A tryptophan sits on one of the target's helices, among the leucine, isoleucine and phenylalanine side chains of a largely hydrophobic site that also holds a few positive charges. The target is a glycerol acyltransferase from Bacteroidales, and its partner is a 94-residue minibinder with six strands and a helix. All structures and outcomes here are computed, not measured, so real binding may differ.

Target sequence: MEQQDIMHVDVAEILKKKAPDKARFVPGFVTSWLARIIHQDEINTALARFGKCESVDFADNIVRHTLEATYTPHGIDRLDTSKRYVFVSNHPLGGLDGMVLIACIGKRFKEVRFVVNDLLMFLKPLAPIFVPVNKFGRTGNESARAINEAFAGDAQILYFPAGLCSRKQKDGICDLPWKSTFLKKAKEYGRDIVPVFFNGRNSAFFYRLAKLRKALGIKFNIEMMFLPDEMFRQRGNSFELYFGEPIPISSIDSSKSMNEWVETIRNATYKLKPTK

Starting binder sequence: DDEKIDTIKNPNYTLTIVEDDDSRIYVVKKPDNSFLILILLYDDDDDDDDELELIIIRKDGDKVSFFIIVSDSKEDLDDIAVLSILSFILKDDN

A model of the two together, with the target as the first chain:
Amino acid sequence: MEQQDIMHVDVAEILKKKAPDKARFVPGFVTSWLARIIHQDEINTALARFGKCESVDFADNIVRHTLEATYTPHGIDRLDTSKRYVFVSNHPLGGLDGMVLIACIGKRFKEVRFVVNDLLMFLKPLAPIFVPVNKFGRTGNESARAINEAFAGDAQILYFPAGLCSRKQKDGICDLPWKSTFLKKAKEYGRDIVPVFFNGRNSAFFYRLAKLRKALGIKFNIEMMFLPDEMFRQRGNSFELYFGEPIPISSIDSSKSMNEWVETIRNATYKLKPTK
Amino acid sequence: DDEKIDTIKNPNYTLTIVEDDDSRIYVVKKPDNSFLILILLYDDDDDDDDELELIIIRKDGDKVSFFIIVSDSKEDLDDIAVLSILSFILKDDN
């Protein structure tokens, strides 16, 4: 299934394209429900209102005007804007956190590219920024080429190493295990790593639904369909972000395995969370 | 008092909806005898500790699953029920 460059959301039309043999059998009350939980009308209003903005301004307008939310970055001012970094963040919200990061980092740095597979990042105004991974209909070679081109360029790289948003686990709500691609590419292209802790969570409903899905034996992450609804549940909220000291890529040596280094960086990211 | 019964039939499934003042039941049945039964039990009194229930019974081949979900949010239980219907209707045999 391909979901690229969406400028108008029509969930009924998407269903017809993605499941043509079954779409006509989906009851009308179900398609109406889908439009409501995706917030189809509110997203289309935002696209009509801000869709001609450049990507950073679009993300900022969604956060500050559509959601009436605020954010406060801590530690970003000490970063050298002449350097090319990889910003690596936990992923607690599954969409809105990415928009806040784009707005926050994009205001300070000239150009940003974001390695992401979140549904809301497929909106056309954001297309120039995102570097999709594990996208349906995209081959692995296309994704690898896109990542290499982004890391070779001059843009700051934003990255969610977990791939999916956080889940409730025995130690609380935290990311799934981090993958190593961000670190391999940072080493290959000589980029220092900036850990970023995003302080946020989804509703208890989202986490309970994820557990129910597993109990029902459903392998696909159907709870992700509620991520737009979770974003609109954040209306009026304030978010805190904590930028750590850059980790020199030269310090990532053979003293640890690649996976041990990834875990070290993940732990350093979570240590940015205030202890209070 | 009066039950309202609606049925949607097609080659892929039959969906029956039975609704009265205190409950809504969804029954989805496929030709291979797999089924999904969702029973929403809701209460219209003024109990501050409102405990709404969704009972899920699902049969896929030989596998039968049974769950009870308790919530004070009718909207949350309705959302789970409709998502379950959509997931079941769209499930392929893979």

At the start, the binder's helix lies against that tryptophan, Trp33. Its early strands meet target Phe25, Pro27 and Phe29, and its sixth strand meets target Leu212, Ala215 and Leu216. Each candidate is made from the running best, initially this design.

The first candidate, with I39L, F66K and L86F, is predicted to gain affinity. On the binder's helix, Leu86 touches only target Val30, whereas Phe86 also reaches target Leu15, Val26, Leu34 and Met225. The larger ring plausibly fills a hydrophobic hollow. Strand positions 39 and 66 make no lasting target contact, though their replacements may still contribute. All three carry forward.

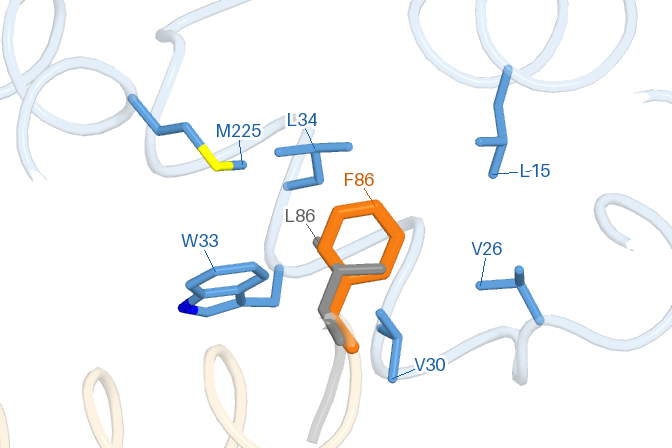
L86F is shown with target Leu15, Val30, Leu34 and Met225, the old side chain in gray, the new in orange and the target's in blue. Throughout, dashed lines are the polar contacts of just the one model drawn; a bond that most other predictions lack is treated as absent in the text.

Together, N10G, N12V, S71H and D92Y leave the design a much weaker binder in prediction. In the running best, binder Asn10 and Asn12 rest on target Phe25, Ser71 grazes target Arg208, and loop residue Asp92 forms a salt bridge with target Lys22. The candidate cannot be placed reliably, so the loss of that charge pair is only one possible cause.

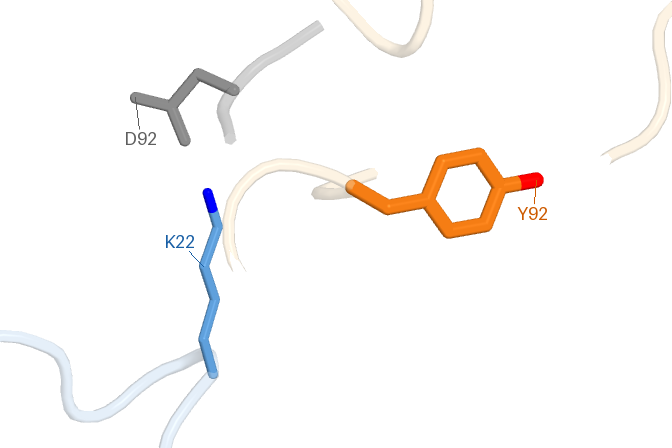
D92Y is overlaid on the earlier pose beside target Lys22.

For the I69V, D79N and V82I candidate, the modelled interface binds far worse. Beforehand, binder Ile69 meets target Leu212 and Val82 meets target Val30 and Trp33, while Asp79 on the binder's helix hydrogen-bonds to Trp33 and pairs with target Arg36. No trustworthy pose emerges afterward, leaving the cost of such modest replacements unexplained.

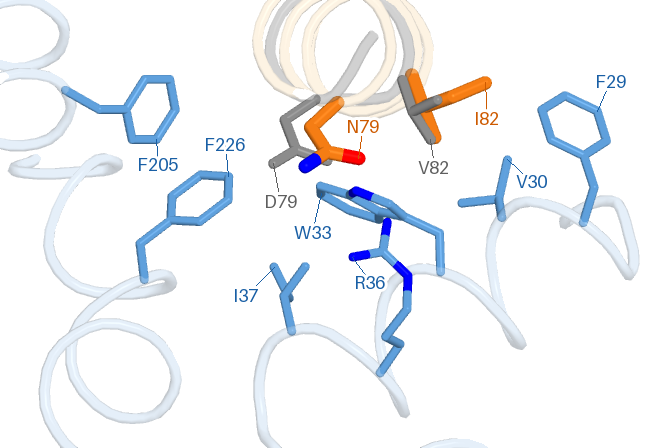
D79N and V82I are overlaid on the earlier pose near target Val30, Trp33 and Arg36.

Predicted binding after F67Y and I85P is far worse than that of the running best. Binder Phe67 had lain against target Leu216, and Ile85 had only brushed target Phe29. The new arrangement is uncertain, but proline lacks the backbone hydrogen that a helix needs, making distortion at position 85 a reasonable suspicion.

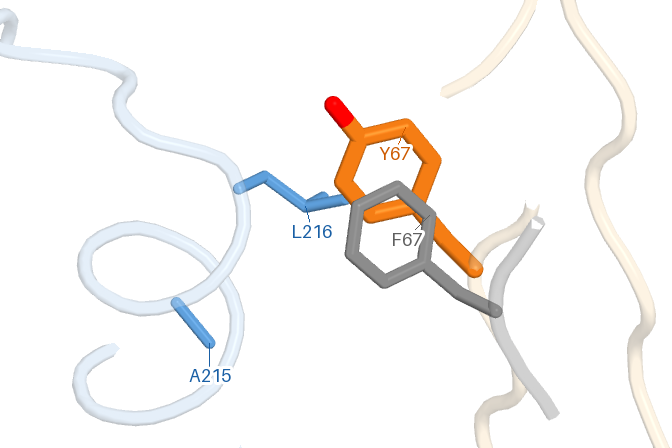
F67Y is overlaid on the earlier pose next to target Ala215 and Leu216.

All told, the N10T, D76E and S84L candidate is expected to bind much more weakly. In the running best, binder Asn10 touches target Phe25, helix residue Asp76 touches target Phe205, and Ser84 has no steady partner. Without a dependable new pose, the contacts cannot identify the cause.

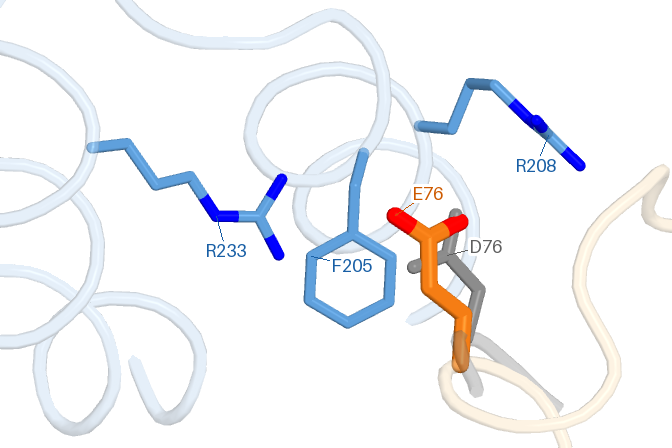
D76E is overlaid on the earlier pose among target Phe205, Arg208 and Arg233.

The P31K and S87Y candidate is predicted to gain affinity. Ser87 on the binder's helix has no stable contact, but tyrosine reaches target Ile218, probably extending the hydrophobic interface. Binder loop position 31 stays clear of the target. Elsewhere, binder Arg58 gains a hydrogen bond to the backbone of target Leu216. Both replacements are kept.

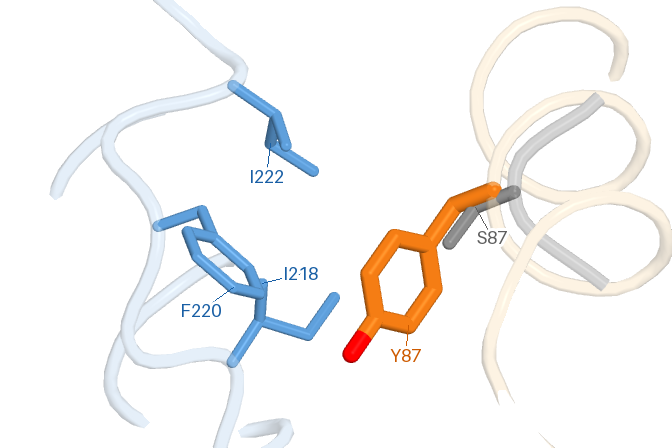
S87Y appears with target Ile218, Phe220 and Ile222.

L15I, L83A and D92Q leave the design a weaker binder by computation. Binder Leu83 reaches from the helix to target Trp33, Leu209, Ile222 and Phe226, and the short alanine gives up Leu209 and Ile222. Neutral Gln92 loses the salt bridge to target Lys22, while binder position 15 retains target Phe29. Either lost packing or lost charge could be responsible.

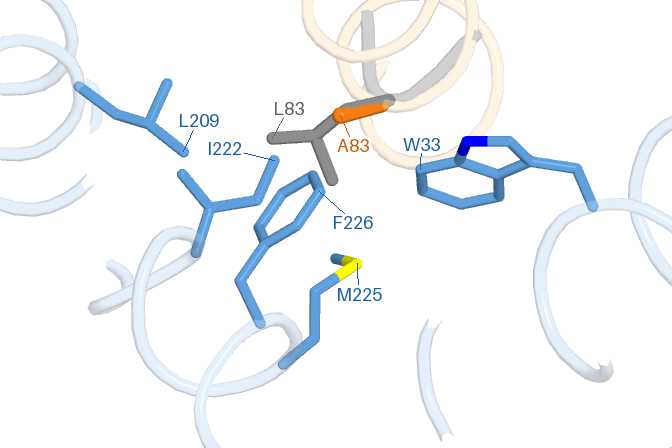
L83A appears among target Trp33, Leu209, Ile222 and Phe226.

For the N10T, I69V and V82I candidate, the modelled interface binds about the same. The new side chains still meet target Phe25, Leu212 and Trp33, respectively, although position 82 loses target Phe29. Each replacement appeared earlier in a heavy loss, which suggests that accompanying changes or the parent design matter. Ties like this are not carried forward.

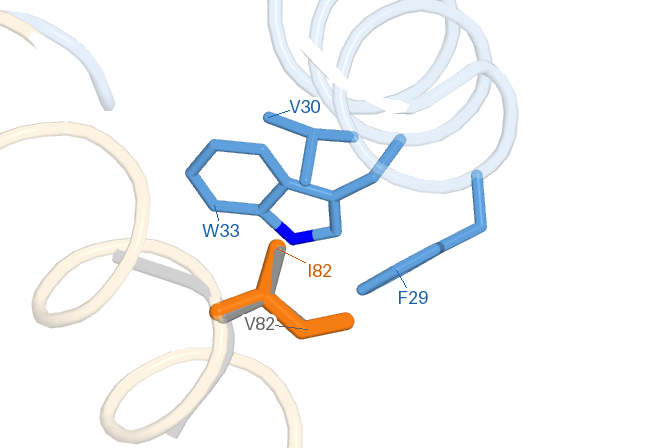
V82I is shown beside target Phe29, Val30 and Trp33.

Expected binding after R58M, F67K, I69V and D79N is on par with the running best. On the binder's strands, Met58 loses the hydrogen bond to target Leu216, Val69 keeps target Leu212, and Lys67 lies along target Leu212, Ala215 and Leu216, presumably using its hydrocarbon stem. Binder Asn79 drops the salt bridge to target Arg36 but still hydrogen-bonds to Trp33, so its charge seems dispensable here.

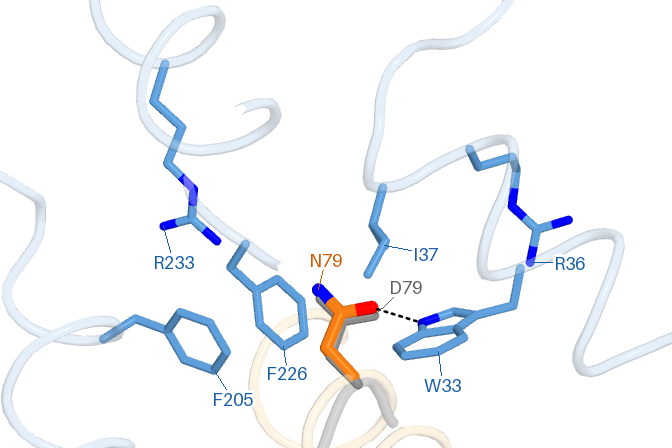
D79N is shown with target Trp33, Arg36 and Phe226.

Overall, the I8L, N12W and L90Q candidate is computed to bind more weakly. Binder Leu8 keeps target Pro27, and Trp12 adds target Lys22. At the end of the binder's helix, however, Leu90 had pressed against Lys22 and made a backbone hydrogen bond to it, whereas Gln90 only skims it. Neighbouring Lys91 loses its bond too, suggesting that the polar replacement loosens this end.

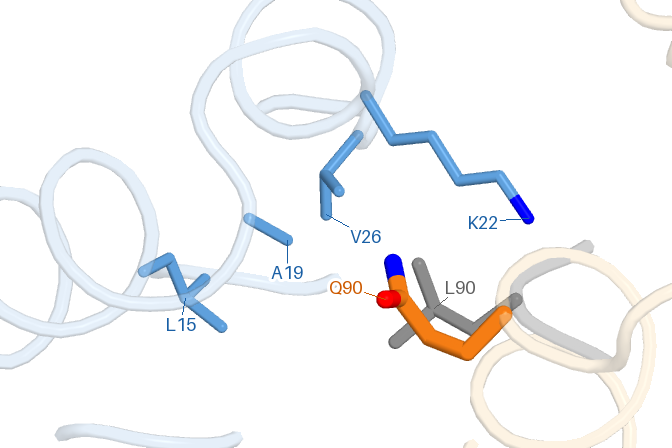
L90Q appears near target Leu15, Ala19, Lys22 and Val26.

The N10T, N12L, R24D and S84L candidate is predicted to gain affinity. Leu12 in the binder's loop touches target Lys22 as well as Phe25, and Leu84 gives the helix a new contact with target Leu216. Binder Thr10 stays on Phe25, and strand position 24 has no steady partner. Burying more nonpolar surface is a likely explanation, and all four carry forward. This casts suspicion on D76E in the earlier loss with N10T and S84L, although the parent differed.

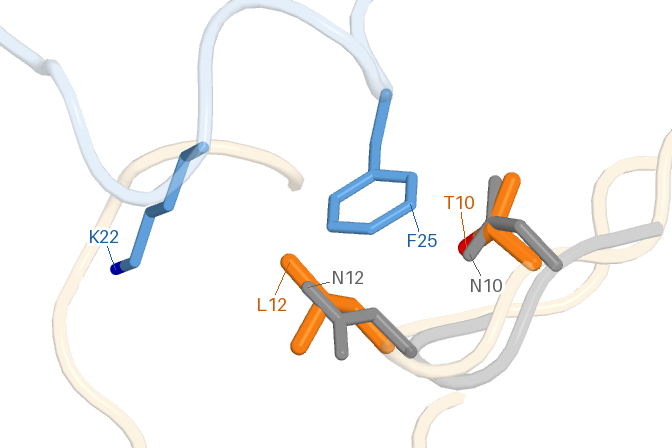
N12L and N10T are shown beside target Lys22 and Phe25.

L12I, R58Q, D79N and F86L leave the design an equally good binder in prediction. Binder Ile12 and Gln58 preserve their predecessors' contacts, and Asn79 again keeps target Trp33 while losing Arg36. Binder Leu86 meets target Val26 and Val30, giving up the ring's reach to Leu15, Trp33 and Leu34. Phenylalanine is therefore apparently not essential in this setting.

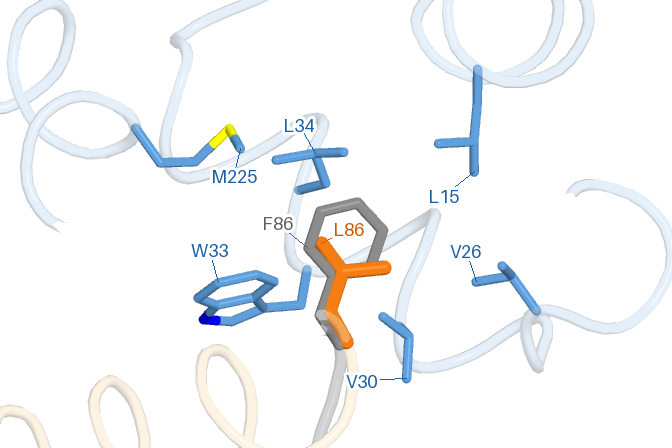
F86L appears among target Leu15, Val26, Val30, Trp33 and Leu34.

For the T10I and E75Y candidate, the modelled interface binds worse. Ile10 on the binder's first strand still touches target Phe25, and helix position 75 has no lasting contact either way. Binder Tyr13, however, loses its packing against target Phe25 and Pro27, perhaps because the bulkier Ile10 shifts it.

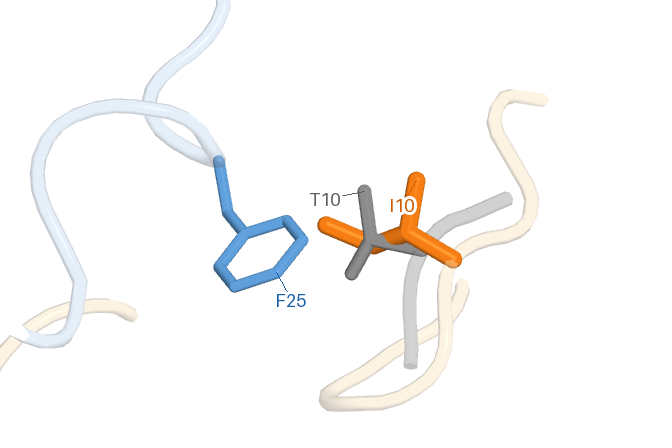
T10I is shown next to target Phe25.

Predicted binding after E3I and V82I matches that of the running best. Binder loop position 3 stays out of the interface, and Ile82 meets target Phe29, Val30 and Trp33 just as valine does. The extra carbon seems to fit without adding anything.

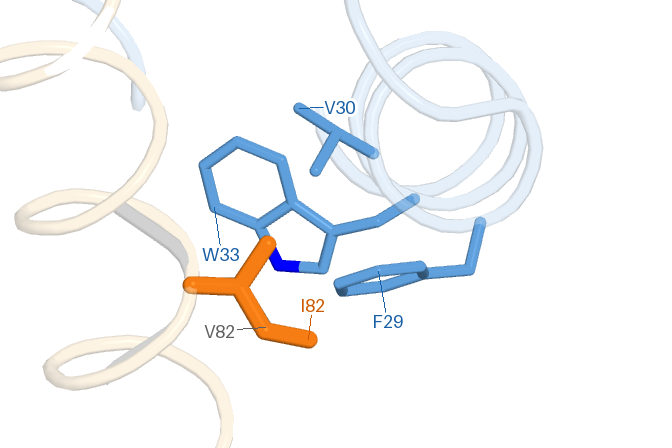
V82I appears with target Phe29, Val30 and Trp33.

All told, the I55T and V82I candidate is expected to bind no differently. Binder Ile82 again keeps valine's partners. Position 55 on the fifth strand does not engage the target, which may be why a polar side chain is tolerated.

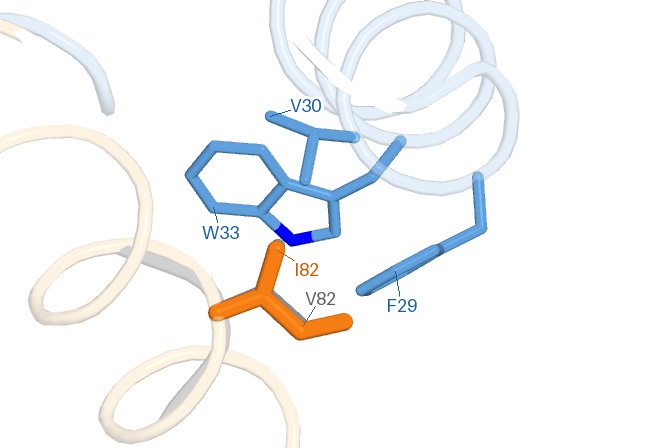
Target Phe29, Val30 and Trp33 are drawn around V82I.

The V70K, E75A and L90M candidate is predicted to keep the affinity of the running best. Binder strand position 70 retains its backbone hydrogen bond with target Arg208, and position 75 remains unengaged. Met90, unlike the earlier glutamine, preserves both packing and hydrogen bonding with target Lys22, consistent with a preference for nonpolar side chains there.

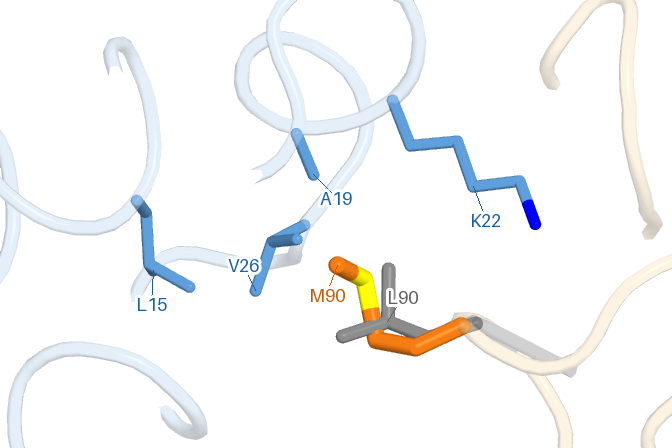
L90M is shown near target Leu15, Ala19, Lys22 and Val26.

P11V and L15G leave the design a weaker binder by computation. Binder Pro11 had rested on target Phe25 and binder Leu15 on target Phe29, and neither replacement holds its contact. Binder Ile8, Thr10 and Leu12 also lose packing. Removing a rigid loop proline while putting flexible glycine in a strand may unsettle this whole edge.

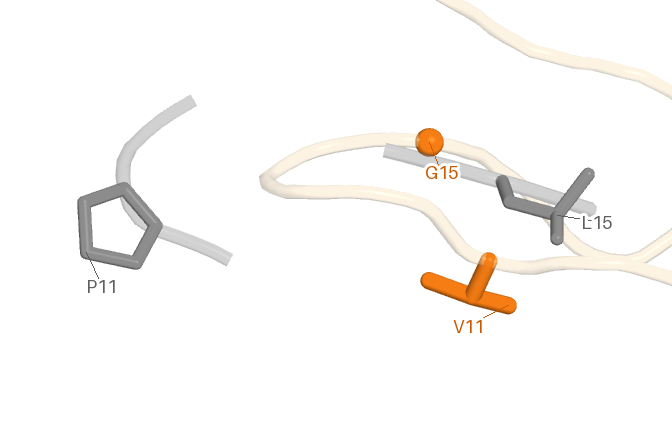
L15G and P11V are shown with the old binder overlaid on the new pose.

The overall best design carries N10T, N12L, R24D, P31K, I39L, F66K, S84L, L86F and S87Y. It is predicted to bind far better than the start, with a confidently modelled interface.

Final binder sequence: DDEKIDTIKTPLYTLTIVEDDDSDIYVVKKKDNSFLILLLLYDDDDDDDDELELIIIRKDGDKVSKFIIVSDSKEDLDDIAVLLIFYFILKDDN

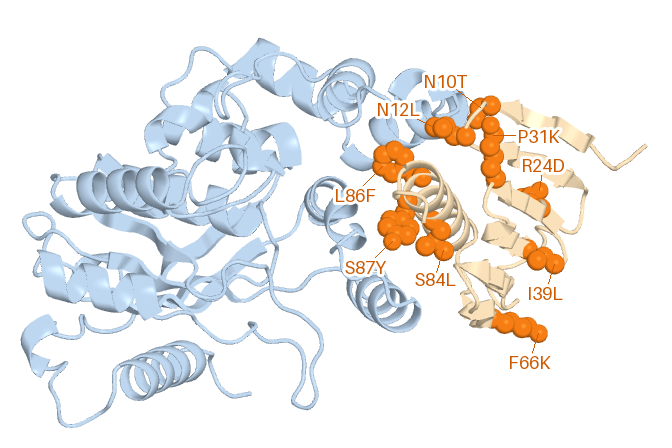
The final complex has the target in pale blue and the binder in pale orange, with side chains that differ from the start as orange spheres.

The predictions favor a binder helix with a broad hydrophobic face: valine or isoleucine at 82 and leucine at 83 against target Trp33, leucine at 84 on target Leu216, phenylalanine or leucine at 86 by target Val30, and tyrosine at 87 on target Ile218. Binder position 79 suits a hydrogen-bond partner for Trp33, with aspartate the safer choice and asparagine tolerated in later designs. Near target Lys22, they favor leucine or methionine at 90 and aspartate at 92.

Beyond the helix, they favor binder Thr10, Pro11, an aliphatic residue at 12, Tyr13 and Leu15 covering target Phe25 through Phe29, with hydrocarbon at 67 and 69 facing target Leu216 and Leu212. Because replacements always came in groups, the things to avoid are inferences: proline within the helix, very small residues at binder 15 or 83, glycine or isoleucine at 10, glutamate at 76, a polar side chain at 90, and loss of the charge at 92.